# Fitting a nanobody to the helical face of a thiamine-binding protein

How do you grip a surface made of small residues and exposed charges? This site on the thiamine-binding protein from Oceanidesulfovibrio offers a low-profile stretch of valine, alanine and serine beside a glutamate-rich helix. A binder has to bury nonpolar surface there without leaving charged groups cut off from both water and a partner.

Target sequence: MSVILNISIFPLDKGENLGEYVARAMNVIKASGLPYVMGPMGTAIEGASVQEVLELAARCYAELEPDCERVYMMMNVDARKGRTEGLRTKVESVQAKMAGGTA

Starting nanobody: EVQLVESGGGLVQPGGSLRLSCAASGVTFNVFLMGWFRQAPGKGREFVATHVLLGGVWRTNYADSVKGRFTISRDNAGNSVYLQMNSLRAEDTAVYYCLFMREPGPDSPGPGEYWGQGTQVTVSS

Computed backbone of the complex, before any changes:
């Protein structure tokens, strides 16, 4: 079972000073030990169950809640039975199809 | 309320060993993560090793650069975390920070991320 969560989380009440808050939330992800990929539109995280990736997302929110008046959090979840290493294989599958298409 | 005190840093030759300790003072409710980060001069804080409770089980994670040389451990009470550092290299020179994270609760209203003051590890011949 592979579950990929893409998460983007940040406060709406901090103006230009987002970096410290985003960093606190990202420390939760980095320290979790789950595979992750940071991107410009959010961070993709892979877990073994929907429950555990949502648990991690809730911890990211909880880091910001006490000192942020308003937090924006976007999440997308893709769960697939029989998949392992989904972050790596999903990219490699697209790359293989692009190469086949150009051949 | 919760304070973390690191100890065990120092100067050591390449190939040597050190054992870092981090003791939490106060009551540590709902802790789900204990671990170590490090920061070399001019660089950002880097993940080293953690114990994390996720999906109902405790997991242990290491940065690739320290696997096989460093071992994280904790006492049974959960108030202390340790880092055994063996086969030290010059690139391990950094300030090492202890990190605890806890779940929020009615008795824990503030942010759940607690950092220690840091302990210097210097690997030099």
């Amino acid at each position: 079972m592979s579950v990929i969560l893409n998460i983007s989380i940040f406060p709406l009440d901090k103006g230009e000073n987002l970096g410290e808050y985003v960093a606190r939330a990202m420390n939760v992800i980095k320290a979790s030990g789950l595979p992750y990929v940071m991107g410009p539109m959010g961070t993709a995280i892979e877990g073994a169950s929907v429950q555990e990736v949502l648990e991690l997302a809730a911890r990211c929110y909880a880091e910001l809640e006490p000192d942020c008046e308003r937090v924006y959090m976007m999440m997308n979840v893709d769960a697939r039975k029989g998949r392992t290493e989904g972050l790596r294989t999903k990219v490699e599958s697209v790359q293989a199809k692009m190469a086949g298409g150009t051949a | 309320e919760v304070q973390l005190v690191e100890s065990g840093g120092g100067l050591v030759q390449p190939g040597g060993s050190l054992r870092l300790s981090c003791a939490a003072s106060g009551v540590t409710f709902n802790v789900f993560l204990m671990g170590w980060f490090r920061q070399a001069p001019g660089k950002g804080r880097e993940f080293v090793a953690t114990h994390v409770l996720l999906g109902g089980v405790w997991r242990t994670n290491y940065a690739d650069s320290v696997k096989g040389r460093f071992t994280i451990s904790r006492d049974n009470a959960g108030n202390s975390v340790y880092l055994q550092m063996n086969s030290l290299r010059a690139e391990d020179t950094a300030v090492y920070y202890c990190l605890f994270m806890r779940e929020p609760g009615p008795d824990s209203p503030g942010p759940g991320e607690y950092w220690g003051q840091g302990t210097q590890v210097t690997v030099s011949s």

All structures and outcomes here are computed predictions, with no experimental check. Numbering runs sequentially along each chain, not by an antibody scheme. Mutations are always in the nanobody, and each variant is compared with the parent, meaning the best design so far.

## CDR3 and CDR2 at opposite ends of the acidic helix

The first variant combines p.Pro104Arg and p.Gly105Asp in CDR3. Pro104 rests against target Ala62, while Gly105 has no stable contact. The modelled interface improves, and both mutations are kept. Arg104 forms a salt bridge with target Asp67, hydrogen-bonds to the backbone of target Glu63 and lies against target Glu63 and Pro66, despite the like charge of target Arg24 nearby. Asp105 only grazes target Pro66. The arginine looks like the main contributor, although the pair does not isolate it.

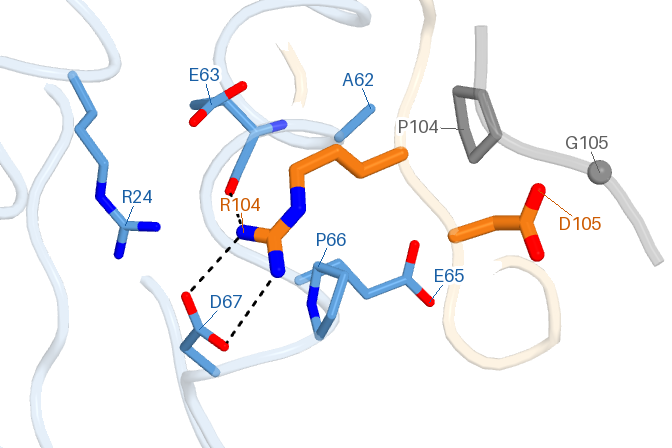
Mutations p.Pro104Arg and p.Gly105Asp, with old side chains gray, new ones orange and target residues, including Glu63, Pro66 and Asp67, blue. Only one of the repeated predictions is pictured each time, with dashes for its possible hydrogen bonds; the description keeps to bonds found in a majority of the models.

In CDR2, p.Val52Ile enlarges a residue that just reaches target Ser32 and Arg59. It comes out ahead in the prediction and becomes the parent. Ile52 and the binder's Thr50 now both sit against target Ser32, suggesting that the extra carbon fills a small gap.

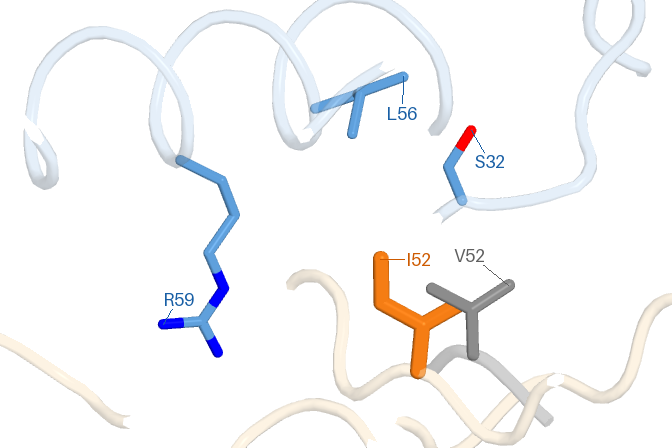
Mutation p.Val52Ile beside target Ser32, Leu56 and Arg59.

Next, p.Asp105Trp and p.Gly112His replace CDR3 residues that brush target Pro66 and Glu63, respectively. The modelled interaction gets much weaker. His112 hydrogen-bonds to target Glu63, but Trp105 finds no steady partner, and Arg104 loses its bond to the target backbone and its contact with target Pro66. The added bulk may displace the loop.

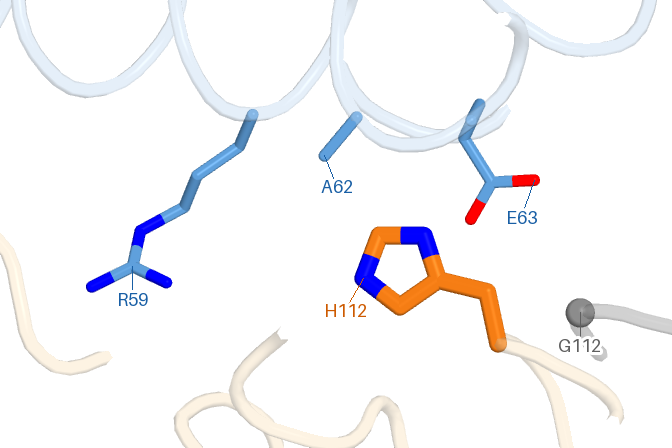
Mutation p.Gly112His near target Arg59, Ala62 and Glu63.

With p.Leu53Trp, the change falls on a CDR2 residue whose backbone hydrogen-bonds to target Arg59. Predicted binding is essentially unchanged, and the parent stays. Trp53 makes the same bond, which probably depends little on the side chain.

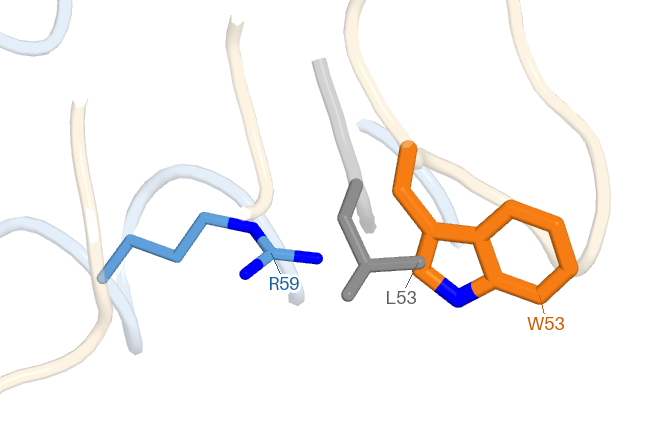
Mutation p.Leu53Trp next to target Arg59.

## Contacts around target Val28 and Glu55

Another variant pairs p.Gly55Val in CDR2 with p.Met101Phe in CDR3. The Gly55 backbone hydrogen-bonds to target Glu55, and Met101 leans on target Val28. This variant falls far behind in the prediction. No reliable binding pose emerges, so contacts cannot tell us which mutation is responsible.

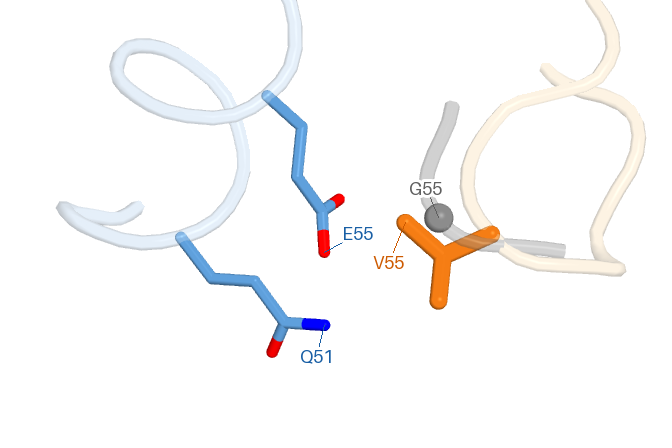
Mutation p.Gly55Val, overlaid on the parent's pose, near target Gln51 and Glu55.

The pair p.Met101Val and p.Pro106Gly alters the same methionine and a proline that skims target Pro66. It is predicted to diminish binding sharply. Val101 no longer reaches target Val28, and Gly106 only brushes target Glu65 and Pro66. Shorter reach and a floppier loop could both contribute.

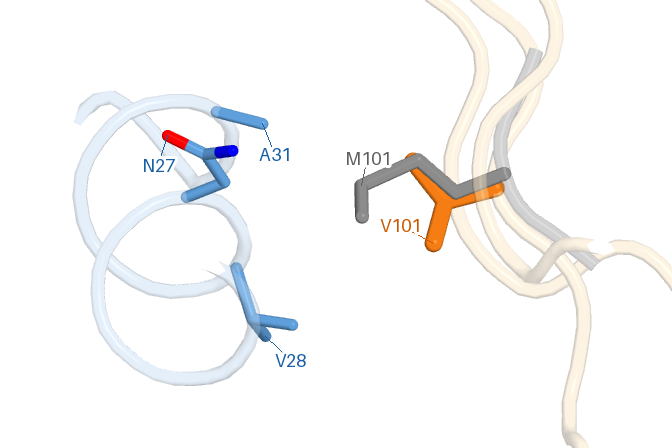
Mutation p.Met101Val opposite target Asn27, Val28 and Ala31.

Now take p.Gly55Leu with p.Asp105Ser. Gly55 offers only its backbone bond to target Glu55, and Asp105 lightly touches target Pro66. The modelled interaction gets stronger, and both mutations carry forward. Leu55 keeps the bond and lies across target Gln51, Glu52 and Glu55, while Ser105 remains peripheral. The binder's Phe32 and Pro109 also pick up target Val28 and Pro66, respectively. Glutamate and glutamine have nonpolar methylene groups beneath their polar tips, and covering these plausibly helps.

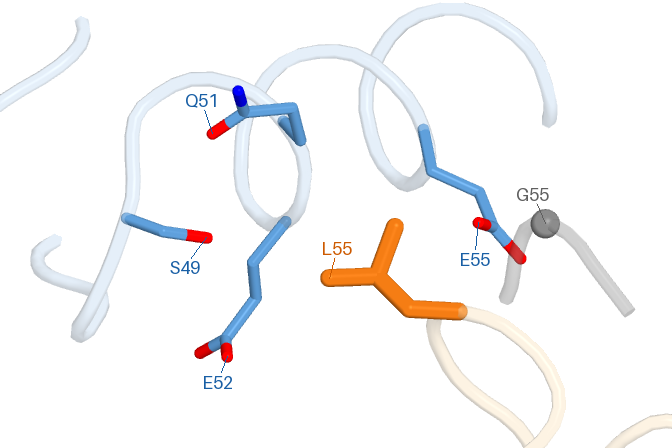
Mutation p.Gly55Leu among target Ser49, Gln51, Glu52 and Glu55.

## The patches around target Ala31 and Asp67

The mutations p.Leu33Met and p.Arg104Ser change a CDR1 contact with target Ala31 and the arginine that engages target Glu63, Pro66 and Asp67. The modelled interface deteriorates severely, and the nanobody cannot be placed with confidence. Serine cannot form the salt bridge, but the methionine may also play a part.

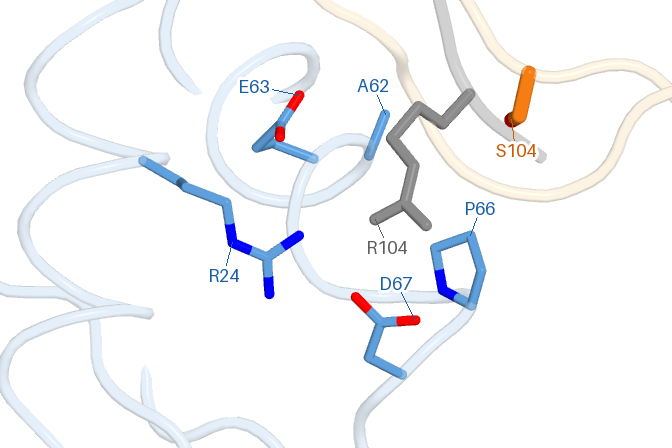
Mutation p.Arg104Ser, overlaid on the parent's pose, near target Glu63, Pro66 and Asp67.

In p.Thr50Asn with p.Arg104Leu, that arginine changes alongside a CDR2 threonine that bonds to the backbone of target Ala31 and touches target Ser32. The variant comes out far behind in the prediction. Asn50 bonds to the backbones of both those residues. Leu104 still covers target Glu63 and Pro66 but lacks the arginine's polar bonds, hinting that packing alone is insufficient there.

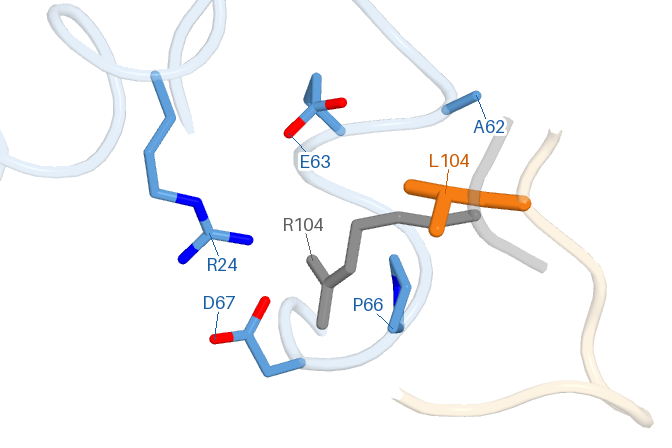
Mutation p.Arg104Leu beside target Glu63, Pro66 and Asp67.

Then come p.Leu54Phe and p.Leu99Thr. Leu54 in CDR2 lies on target Glu52 and Glu55, while Leu99 in CDR3 grazes target Ala31. Together they are predicted to diminish binding greatly, and no dependable pose results. The ring may fit poorly, or Leu99 may be needed to support CDR3.

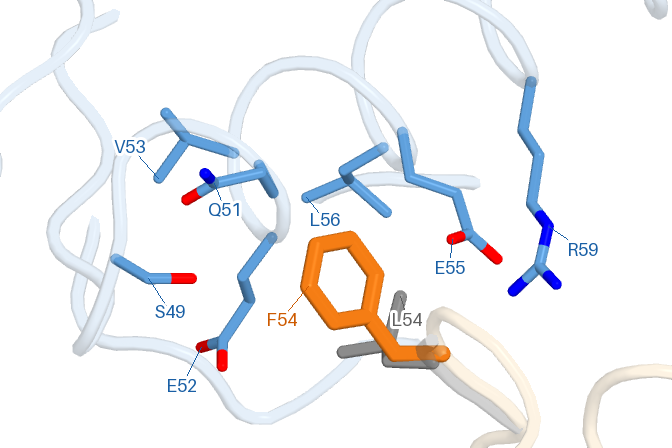
Mutation p.Leu54Phe, overlaid on the parent's pose, near target Glu52, Glu55 and Leu56.

On its own, p.Arg104Asn puts a short, neutral amide in place of the side chain spanning target Glu63, Pro66 and Asp67. The modelled interaction becomes much weaker. Asn104 falls back to target Ala62, touching it and bonding to its backbone. This isolates position 104 and suggests that arginine's reach, charge or both matter.

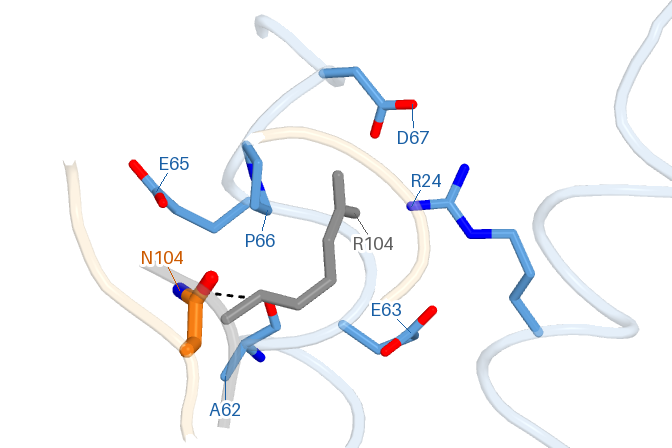
Mutation p.Arg104Asn with target Ala62, Glu63, Pro66 and Asp67.

The combination of p.Leu55Ile and p.Arg104Ile changes the leucine on target Gln51, Glu52 and Glu55 and the arginine paired with target Asp67. The modelled interface deteriorates markedly. Ile55 retains the leucine's contacts, whereas Ile104 keeps only target Pro66, making position 104 the likelier cause.

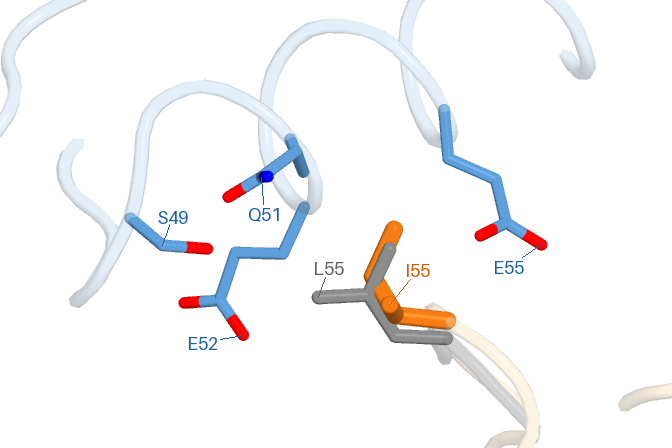
Mutation p.Leu55Ile against target Gln51, Glu52 and Glu55.

## Along the helix from target Gln51 to Pro66

In CDR3, p.Pro106Asn and p.Pro109Trp replace prolines resting on target Glu65 and Pro66, respectively. This variant comes out behind in the prediction. Asn106 hardly reaches target Glu65, and Trp109 makes no lasting contact. The prolines may supply both compact packing and loop shape.

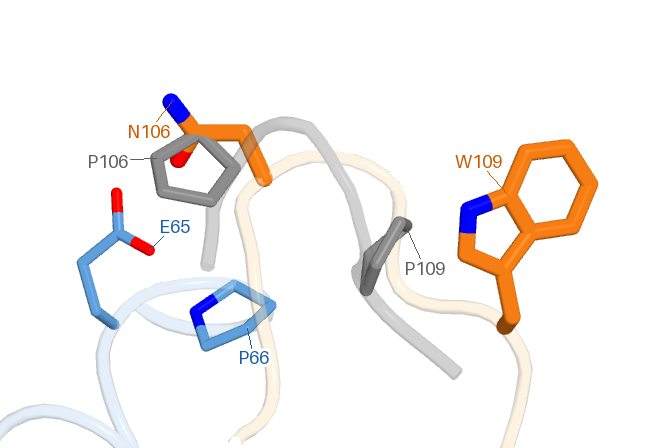
Mutations p.Pro106Asn and p.Pro109Trp near target Glu65 and Pro66.

Back in CDR2, p.Leu53Arg and p.Leu55Val alter residues whose backbones bond to target Arg59 and Glu55. The prediction is about level with the parent, which is retained. Both bonds survive, although Arg53 brings a like charge near target Arg59. Val55 still covers target Gln51 and Glu52, which may be enough.

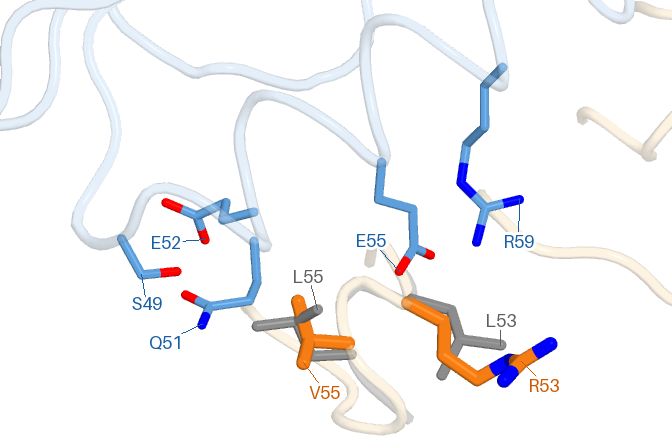
Mutations p.Leu55Val and p.Leu53Arg along target Gln51, Glu52, Glu55 and Arg59.

Positive charge arrives with p.Leu99Arg and p.Glu113Arg, where Leu99 skims target Ala31 and Glu113 hydrogen-bonds to target Asn27. The modelled interaction gets far weaker. Both arginines form salt bridges with target Glu63, and Arg113 also pairs with target Asp67 while approaching target Arg24. However, the pose shifts, and the binder's Leu33 and Phe37 leave target Ala31. The new ion pairs apparently fail to repay the lost packing.

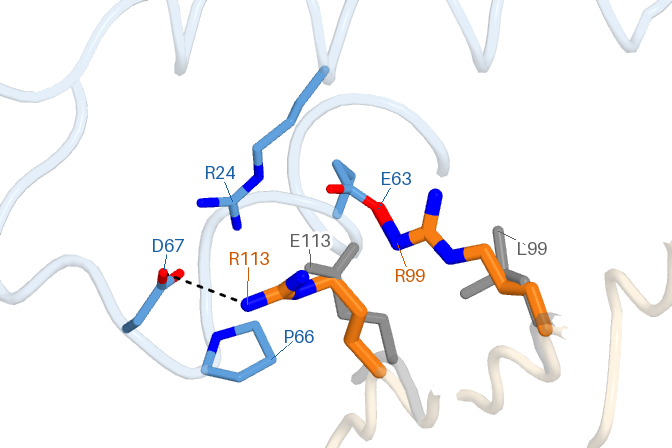
Mutations p.Glu113Arg and p.Leu99Arg, with the parent overlaid on the new pose, near target Arg24, Glu63 and Asp67.

With p.Ser105Thr and p.Gly112Leu, larger side chains replace residues in light contact with target Pro66 and Glu63. The pair is predicted to diminish binding substantially. Leu112 settles on target Glu63, but Thr105 has no stable partner and the binder's Pro109 loses target Pro66. As with the earlier histidine, replacing Gly112 may distort the loop, though position 105 changes in both variants.

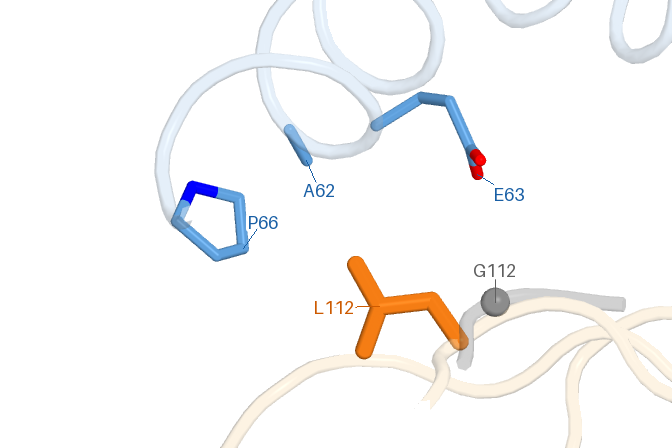
Mutation p.Gly112Leu beside target Ala62, Glu63 and Pro66.

## CDR2 between target Ser32 and Glu52

Consider p.Leu54Glu with p.Ser105Arg. Leu54 covers target Glu52 and Glu55, and Ser105 sits at the edge of target Pro66. The variant lands far behind in the prediction, without a trustworthy pose. Repulsion between Glu54 and the target glutamates is plausible, but Arg105 cannot be excluded.

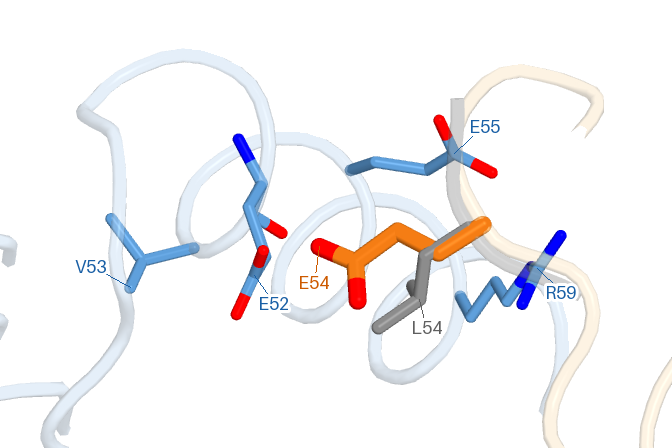
Mutation p.Leu54Glu, overlaid on the parent's pose, near target Glu52, Glu55 and Arg59.

The pair p.Phe32Tyr and p.Leu54Gly changes a CDR1 ring touching target Val28 and Arg59, plus the leucine over target Glu52 and Glu55. The modelled interface deteriorates. Tyr32 keeps only target Arg59, Gly54 scarcely meets target Glu55 and Arg59, and the binder's Leu55 loses target Glu52. Reduced packing is the likely cost.

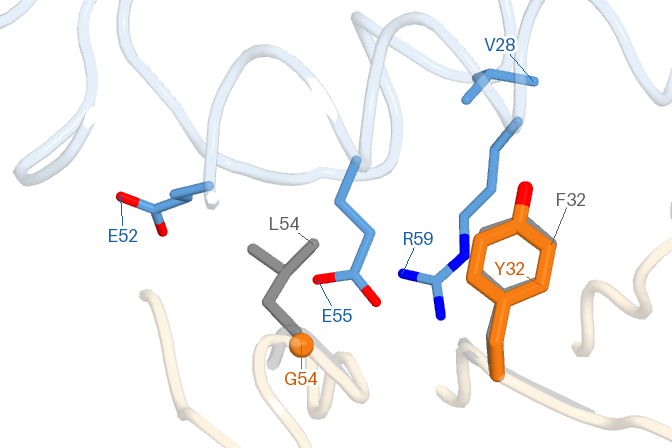
Mutations p.Leu54Gly and p.Phe32Tyr with target Val28, Glu52, Glu55 and Arg59.

The single mutation p.Ile52His places an imidazole where isoleucine meets target Ser32. The modelled interaction is much weaker, and the pose becomes uncertain. A polar ring probably suits this space less well than valine or isoleucine does.

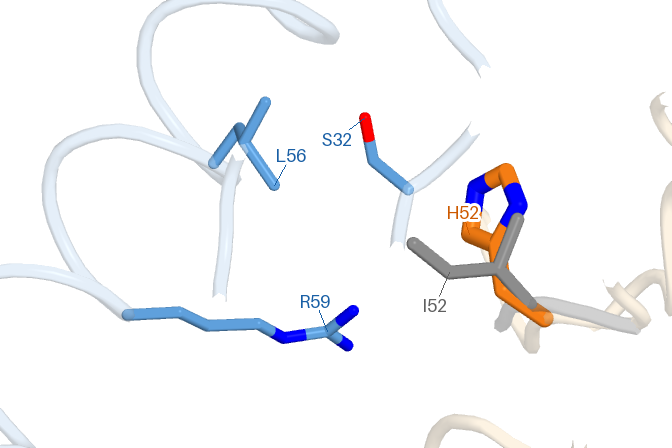
Mutation p.Ile52His, overlaid on the parent's pose, near target Ser32, Leu56 and Arg59.

## The whole interface

The best design carries p.Val52Ile, p.Gly55Leu, p.Pro104Arg and p.Gly105Ser. Together they are predicted to boost binding greatly over the start, with a confidently modelled interface.

Final sequence: EVQLVESGGGLVQPGGSLRLSCAASGVTFNVFLMGWFRQAPGKGREFVATHILLLGVWRTNYADSVKGRFTISRDNAGNSVYLQMNSLRAEDTAVYYCLFMRERSPDSPGPGEYWGQGTQVTVSS

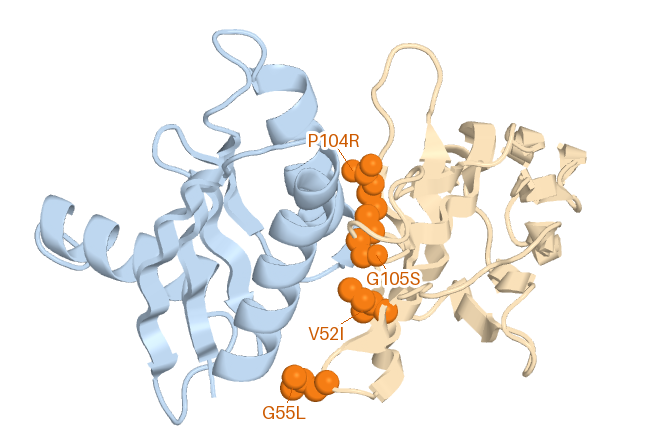
The final complex, with the target pale blue, the binder pale orange and side chains that differ from the start as orange spheres.

The predictions favor nonpolar cover from target Val28 to Gly33, supplied by the binder's Phe32, Leu33, Ile52 and Met101 and its framework residues Phe37 and Phe47. On the acidic helix, they favor leucine at binder position 54 and an aliphatic side chain at 55, lying along the glutamate stems. At the far end, they favor arginine at 104, reaching target Asp67 and the backbone of target Glu63.

The binder's Thr50 and Asn61 add bonds to the target backbone, and its own Arg59 pairs with target Glu52. Position 53 works through its backbone and tolerates quite different side chains.

The clearest things to avoid are histidine at 52 and a shorter, neutral residue at 104. Paired mutations also argue, less directly, against replacing Leu54, Met101, Gly112 or the prolines at 106 and 109, and against adding salt bridges at the expense of packing around target Ala31.